Client: Which surface of the target does this nanobody cover? The target is a response regulator from Luteibacter.

Target sequence: MSPAGAGLYLMTGPRIMLVEDEFLIAHVVSELLESEGMTVVGPYAAIQPAMAMLDGGERPDGAILDVNLAEQRVFSLADRLIELRVPIVFTTGYDASILPERYAGIPCLQKPVRIALVLDALGLTVPRSDETRPSSPREGQP

Starting nanobody: QVQLVESGGGLVQAGGSLRLSCAASGSTSLINRMGWYRQAPGKQRELVAAILSSGRILYADSVKGRFTLSRDNAKNTVYLQMNSLKPEDTAVYYCNVRTYDEYWGQGTQVTVSS

Modelled complex:
């Protein structure tokens, strides 16, 4: 039995693309994702291998995209994922990041990210009952 | 923006069945999660069932085997079939839809008499 990386173990978890060029951050986020039952696609340090995965016909269940990817702009990959209807979250290591207007409403979270918030934004988990809104539920528009 | 229309609640005897529905309309091109929560008087709101963006369906342990969540993608509608109802299932049931924003229905009362 291979406890690490065996395909059988990984076939049951949602597949999350991680694009992050800092090795320690990519490792920590991968460990956190795996501890939550996710399968990490990548991590990729650049957009080209992530694009190649998509060109090969694979579709992840969600993606975590570093806005500050060195030497490359992650936005072409983001656009491709949006076209595939894959939910995405941006991460940033700086106090402020300026995203193109077309990404309004998509979360951009400060590193170090809280993995539970990422997974909730991607629709891959549900919040615990004590993390839901208080007893005054928001009304839908009739 | 997303609007939610819930229906299907009411009063039923223990052991009976109800079917709740929730239709989502508006900006529904990306729905990351849909489902139902419930809140009994004096208790915290709790998950009943949800369809995640992966397609996985989660159920609260207390309803597994009795409740079935399903989705009609053409109508952007989620259904909760509730069988073998117990007085403990009495609550206000809320539809919940997640895009990148969170939306909640107004709630529908389900009352199960013993």

Consultant: It covers a helix end and what follows, from target Asp120 to Thr125, plus a neighbouring, largely hydrophobic patch around Pro87, Ile106 and Pro107. Numbering runs sequentially along each chain, not by an antibody scheme. All structures and binding effects here are computed, not measured. Each trial is compared with the best design so far, the parent sequence.

Client: The first trial is p.Asn32Phe, in CDR1. The asparagine rests against target Pro87 and hydrogen-bonds to the Ala121 backbone. What happens?

Consultant: The change is predicted to be harmless but no real gain, so the parent sequence stays. The binder shifts, Phe32 keeps the proline contact, and binder Tyr100 gains packing against target Ile88. New packing may offset the lost hydrogen bond.

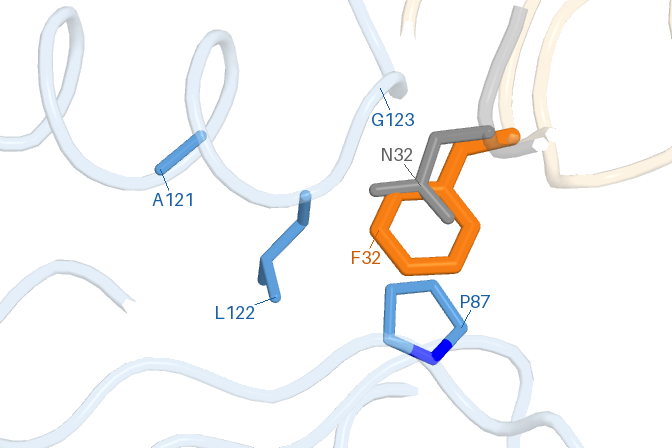
The p.Asn32Phe site, with the old side chain gray, the new one orange, and target Pro87, Ala121, Leu122 and Gly123 blue. These views use one predicted model apiece and draw its polar contacts as dashes; some don't hold up in repeat predictions, and the text doesn't count them.

Client: What about p.Arg33Tyr/p.Ser54Tyr? In CDR1, Arg33 forms a salt bridge with target Asp120 and bonds to the Thr125 backbone. In CDR2, Ser54 touches target Pro14.

Consultant: The pair underperforms badly in silico and is dropped. No reliable binding arrangement emerges. Losing the arginine's charge and hydrogen bonding is a plausible cause, but this trial cannot separate the changes.

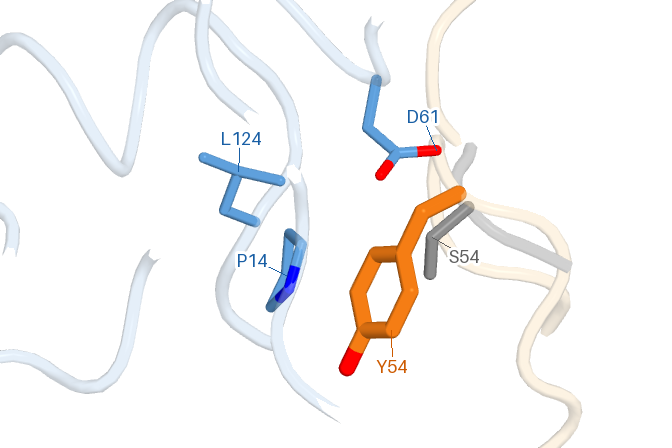
The p.Ser54Tyr site with target Pro14, Asp61 and Leu124.

Client: And p.Asn32Phe/p.Leu52Trp? Binder Asn32 has the contacts described earlier, and Leu52, in CDR2, lies against target Leu124.

Consultant: This outperforms the parent sequence in silico and replaces it. In a shifted pose, Phe32 stays on target Pro87, while Trp52 meets target Met11 and Val126 and bonds to the Gly123 backbone. Binder Ser54, Arg56 and Asn76 also gain hydrogen bonds. Since Phe32 alone is neutral, the tryptophan probably drives the gain, offering both a broad ring and a hydrogen-bond donor.

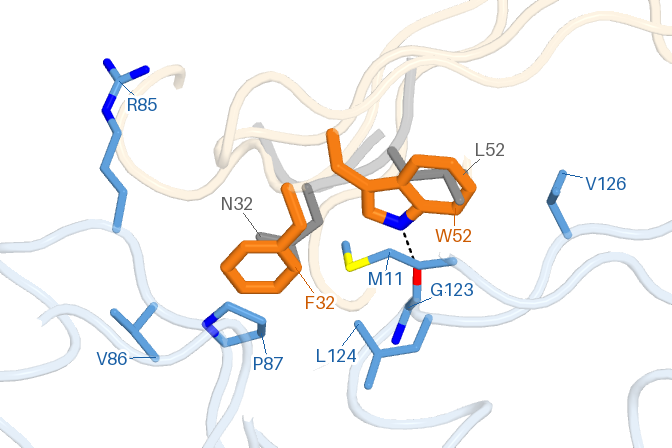
The p.Asn32Phe/p.Leu52Trp sites with target Met11, Pro87, Gly123, Leu124 and Val126.

Client: How does p.Tyr100Phe fare? This CDR3 tyrosine sits against target Ile88, Ile106 and Pro107 and hydrogen-bonds to the Ile88 backbone.

Consultant: It is predicted to be very harmful, so tyrosine stays. The variant cannot be placed on the target with confidence. Only a hydroxyl is removed, which suggests that its hydrogen bond anchors the ring in this hydrophobic patch.

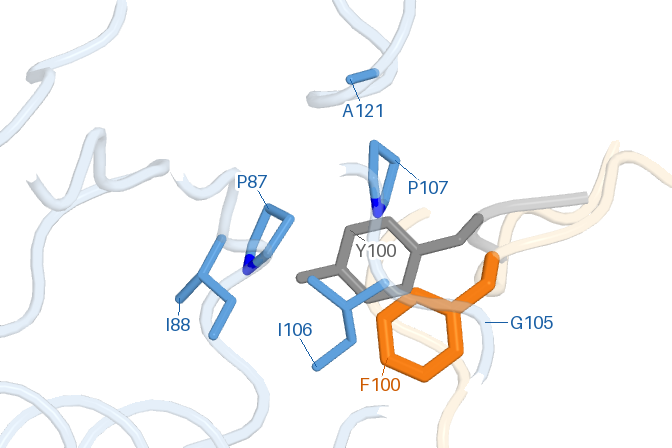
The p.Tyr100Phe site with target Ile88, Ile106 and Pro107.

Client: What does p.Arg33Tyr do alone? The arginine now bonds to the backbone of target Gly123 and Thr125 and leans on Val126.

Consultant: It underperforms severely in silico, with no dependable pose, and is discarded. This change is thus damaging even without its earlier partner. A rigid tyrosine probably cannot reach the backbone oxygens as a flexible arginine does.

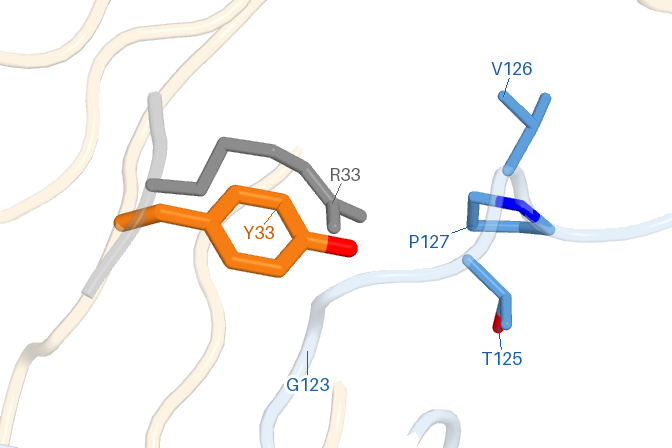
The p.Arg33Tyr site with target Gly123, Thr125 and Val126.

Client: Next is p.Ser29Phe/p.Arg56Thr. In CDR1, Ser29 grazes target Arg85. In CDR2, Arg56 touches target Met11, bonds to the Thr12 and Gly13 backbone, and pairs with Asp61.

Consultant: Together they are predicted to be helpful, and both enter the parent sequence. Phe29 reaches target Ile106, while Thr56 keeps only the contact with target Met11. Binder Leu30 and Arg98 add packing, though Ser54 and Asn76 lose hydrogen bonds. Added hydrophobic contact may outweigh the polar losses, but neither change can take the credit alone.

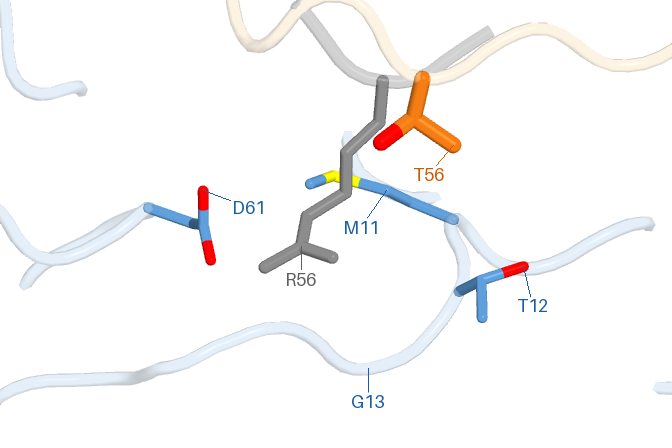
The p.Arg56Thr site with target Met11, Thr12, Gly13 and Asp61.

Client: What of p.Arg98His, in CDR3? The arginine holds target Asp120 through a salt bridge and a bond to its backbone, and touches Gly123.

Consultant: That is predicted to be strongly harmful and is not kept. No trustworthy pose results. Histidine is shorter and mostly uncharged, so it probably cannot engage the aspartate in the same way.

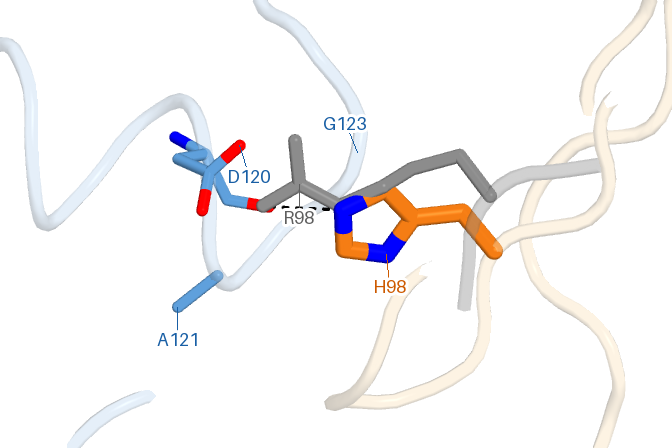
The p.Arg98His site with target Asp120, Ala121 and Gly123.

Client: And p.Ile57Thr? This CDR2 isoleucine has no consistent contact with the target.

Consultant: The variant outperforms the parent sequence in silico and is carried forward. Threonine makes no consistent contact either, so the contacts do not explain the gain.

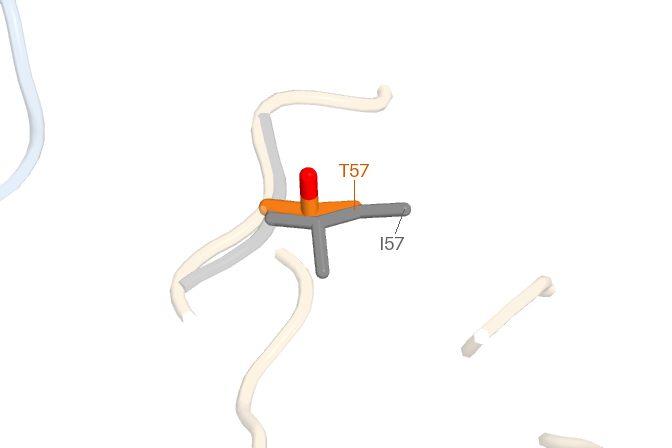
The p.Ile57Thr site, with no target residue near enough to draw.

Client: How about p.Leu30Trp/p.Phe32Glu, both in CDR1? Leu30 lies against target Arg85 and Pro87, and Phe32 against target Pro87 and Leu122.

Consultant: The pair underperforms by a wide margin in silico and is set aside, lacking a credible pose. Tryptophan may crowd the loop, or glutamate may bury a charge against nonpolar surface, or both.

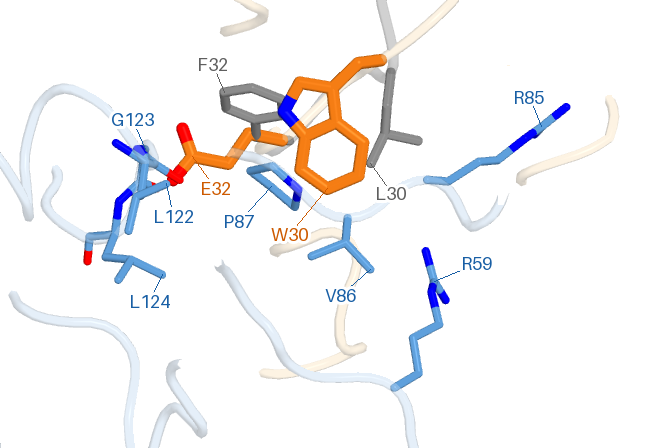
The p.Leu30Trp/p.Phe32Glu variant laid onto the earlier design's pose, with target Arg85, Pro87 and Leu122.

Client: What happens with p.Leu58Trp? This CDR2 leucine rests on target Tyr9.

Consultant: It is predicted to be very harmful, and leucine stays. The tryptophan meets target Leu10 instead, and the binder shifts. Framework Tyr37 loses target Val126, and framework Arg45 loses its backbone bond with target Asp130. The larger ring seems to unsettle contacts well beyond its own site.

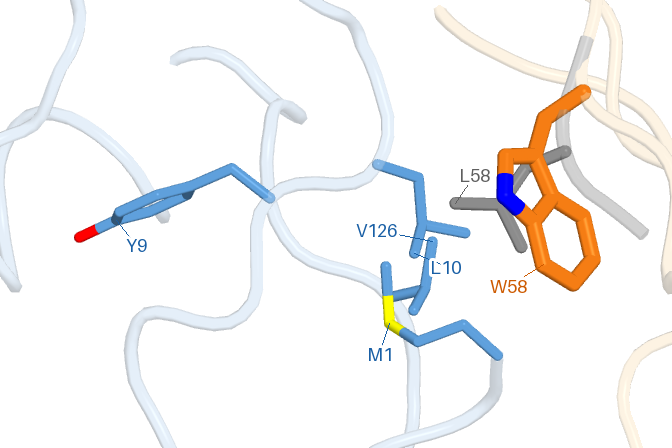
The p.Leu58Trp site with target Tyr9, Leu10 and Val126.

Client: And p.Leu58Ala/p.Arg98Leu? That replaces the leucine on target Tyr9 and the arginine on target Asp120 and Gly123.

Consultant: In silico it underperforms heavily, so neither change is kept. No convincing complex forms. Leucine cannot make the salt bridge and alanine offers little packing surface, so either could contribute.

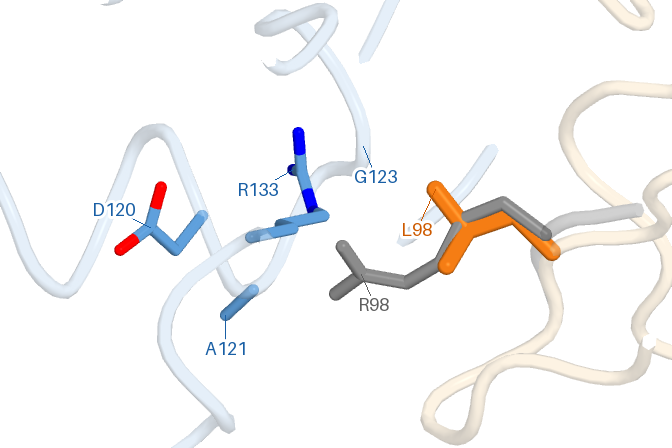
The p.Arg98Leu site with target Asp120, Ala121, Gly123 and Arg133.

Client: What about p.Leu30Gly? The leucine still contacts target Arg85 and Pro87.

Consultant: This change is predicted to be helpful and joins the parent sequence. Gly30 only brushes target Arg85, but the backbone of binder Thr28 now bonds to that arginine, and binder Phe29 gains target Ile82. Binder Phe32 and Arg33 give up some contact. Glycine may free the loop to seat its neighbours better.

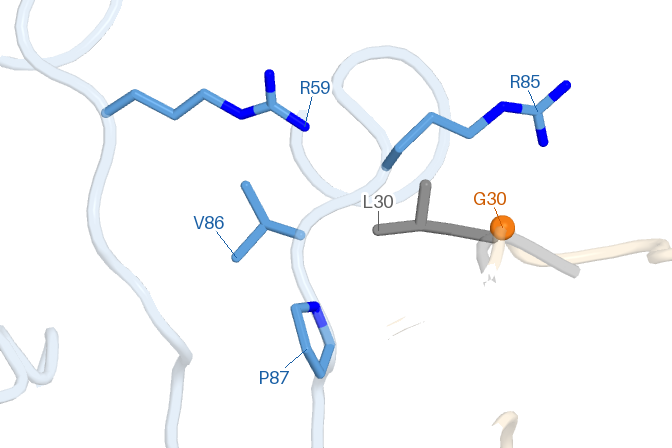
The p.Leu30Gly site with target Arg85, Val86 and Pro87.

Client: How does p.Tyr100Phe do in this parent sequence? The tyrosine still bonds to the target's Ile88 backbone and touches Ile88, Ile106 and Pro107.

Consultant: It underperforms in silico, less drastically than before, and is not adopted. The ring keeps target Ile106 and Pro107 but loses Ile88, and the pose moves. Again, the hydroxyl appears to hold the binder in register.

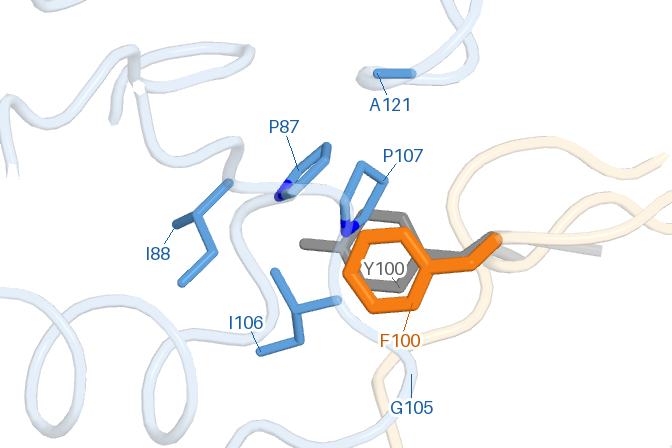
The p.Tyr100Phe site with target Pro87, Ile88, Ile106 and Pro107.

Client: And p.Phe32Gly, where the phenylalanine sits on target Pro87?

Consultant: It is predicted to be highly harmful, so phenylalanine remains. Glycine only skims target Pro87, Leu122 and Gly123, and as the binder moves, its Arg33 and Tyr37 lose target Val126. Since asparagine and phenylalanine perform similarly earlier, this position probably needs a side chain against the proline, though not necessarily a ring.

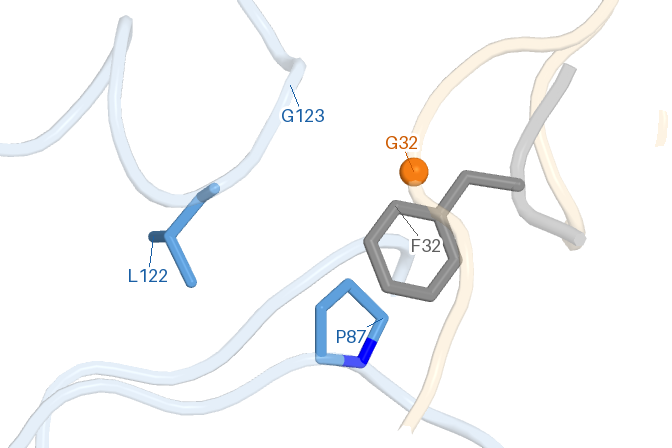
The p.Phe32Gly site with target Pro87, Leu122 and Gly123.

Client: Next is p.Phe29Tyr/p.Arg98Met. Phe29 touches target Ile82 and Ile106, and Arg98 still engages target Asp120 and Gly123.

Consultant: The pair underperforms greatly in silico and is dropped. In an altered pose, Tyr29 keeps only target Ile82, and Met98 only target Gly123. Losing the salt bridge would fit the other trials at position 98, but the added hydroxyl may also matter.

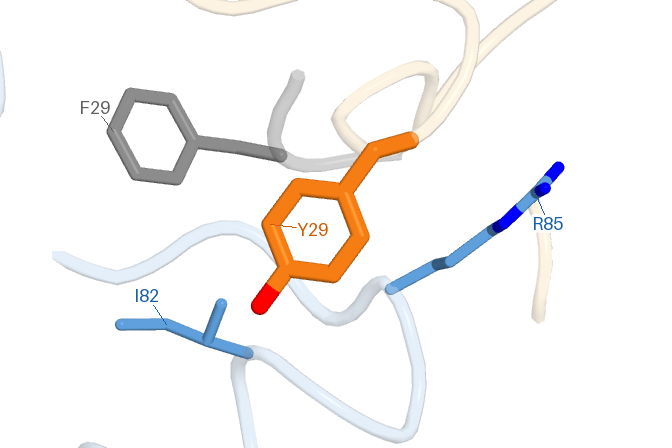
The p.Phe29Tyr site, with the old binder laid onto the new pose, beside target Ile82 and Arg85.

Client: What about p.Phe29Ser/p.Trp52Leu, which restores two starting residues? Phe29 has those same contacts, while Trp52 lies against target Met11 and Leu124 and bonds to the Gly123 backbone.

Consultant: This is predicted to be very harmful, and both rings stay. The binder repositions, with the Ser29 backbone bonding to target Arg85 and Leu52 meeting target Asp61. Lost aromatic packing is the likely cause, though each ring's share is unknown.

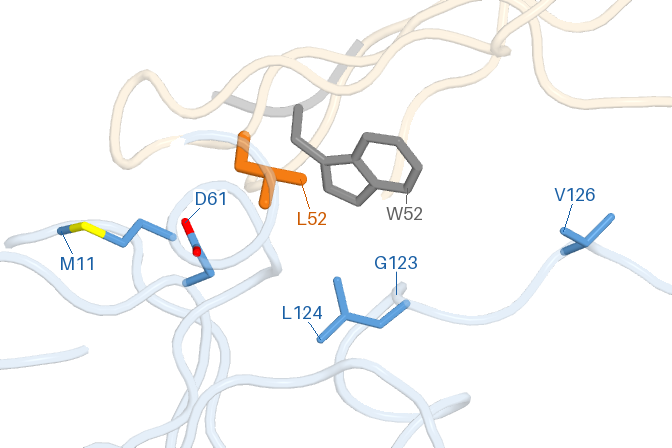
The p.Trp52Leu site with target Met11, Asp61, Gly123 and Leu124.

Client: And p.Tyr100Gln, replacing the tyrosine that bonds to target Ile88 and also covers Ile106 and Pro107?

Consultant: It underperforms sharply in silico, has no reliable pose and is discarded. Glutamine can donate a hydrogen bond but lacks the ring and its reach. Taken with the phenylalanine trials, this suggests the site needs ring and hydroxyl together.

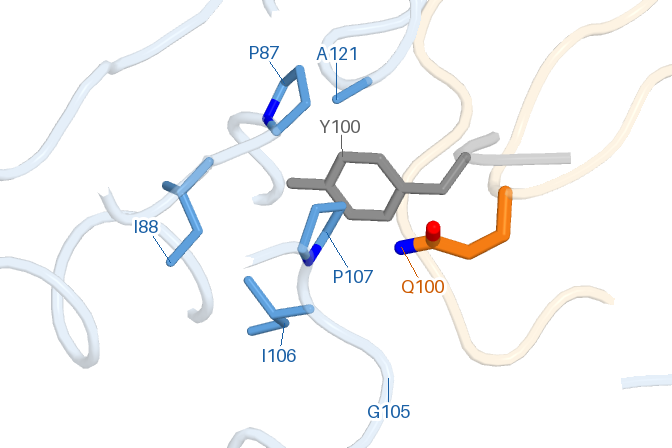
The p.Tyr100Gln site with target Ile88, Ile106 and Pro107.

Client: Which design is best overall?

Consultant: The one carrying p.Ser29Phe/p.Leu30Gly/p.Asn32Phe/p.Leu52Trp/p.Arg56Thr/p.Ile57Thr. It far outperforms the starting nanobody in silico, and its interface is predicted with confidence.

Final sequence: QVQLVESGGGLVQAGGSLRLSCAASGSTFGIFRMGWYRQAPGKQRELVAAIWSSGTTLYADSVKGRFTLSRDNAKNTVYLQMNSLKPEDTAVYYCNVRTYDEYWGQGTQVTVSS

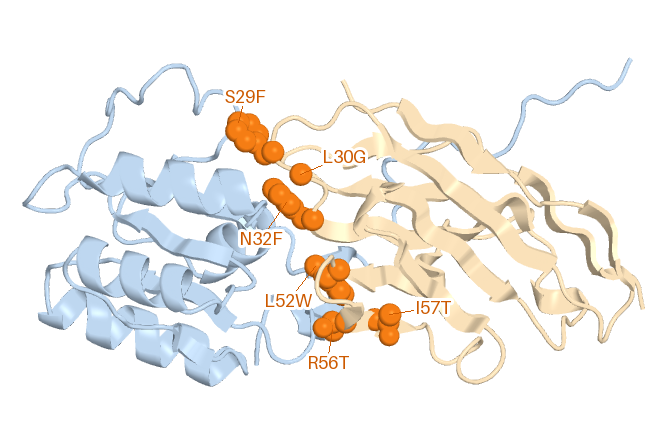
The whole final complex, with the target pale blue, the binder pale orange, and side chains that differ from the start as orange spheres.

Client: So what does this target want from a binder?

Consultant: The predictions favor three polar anchors on the binder: Arg33 bonding to the target's Thr125 backbone, Arg98 pairing with target Asp120, and Tyr100 bringing both ring and hydroxyl to the patch at target Ile88.

Around these, they favor aromatic packing, with Phe29 on target Ile82 and Ile106 and Trp52 on target Met11 and Leu124. Binder position 32 needs a side chain against target Pro87, and Leu58 suits target Tyr9. Glycine is preferred to leucine at binder position 30, and threonine to isoleucine at 57, while Thr56 is supported only alongside Phe29. Framework Tyr37, Gln44, Arg45 and Leu47 line the target's stretch from Val126 to Arg133, though no trial changes them.

The predictions argue against replacing the anchors, stripping position 32 to glycine, putting a bulky tryptophan at 58, or removing the rings at 29 and 52 together.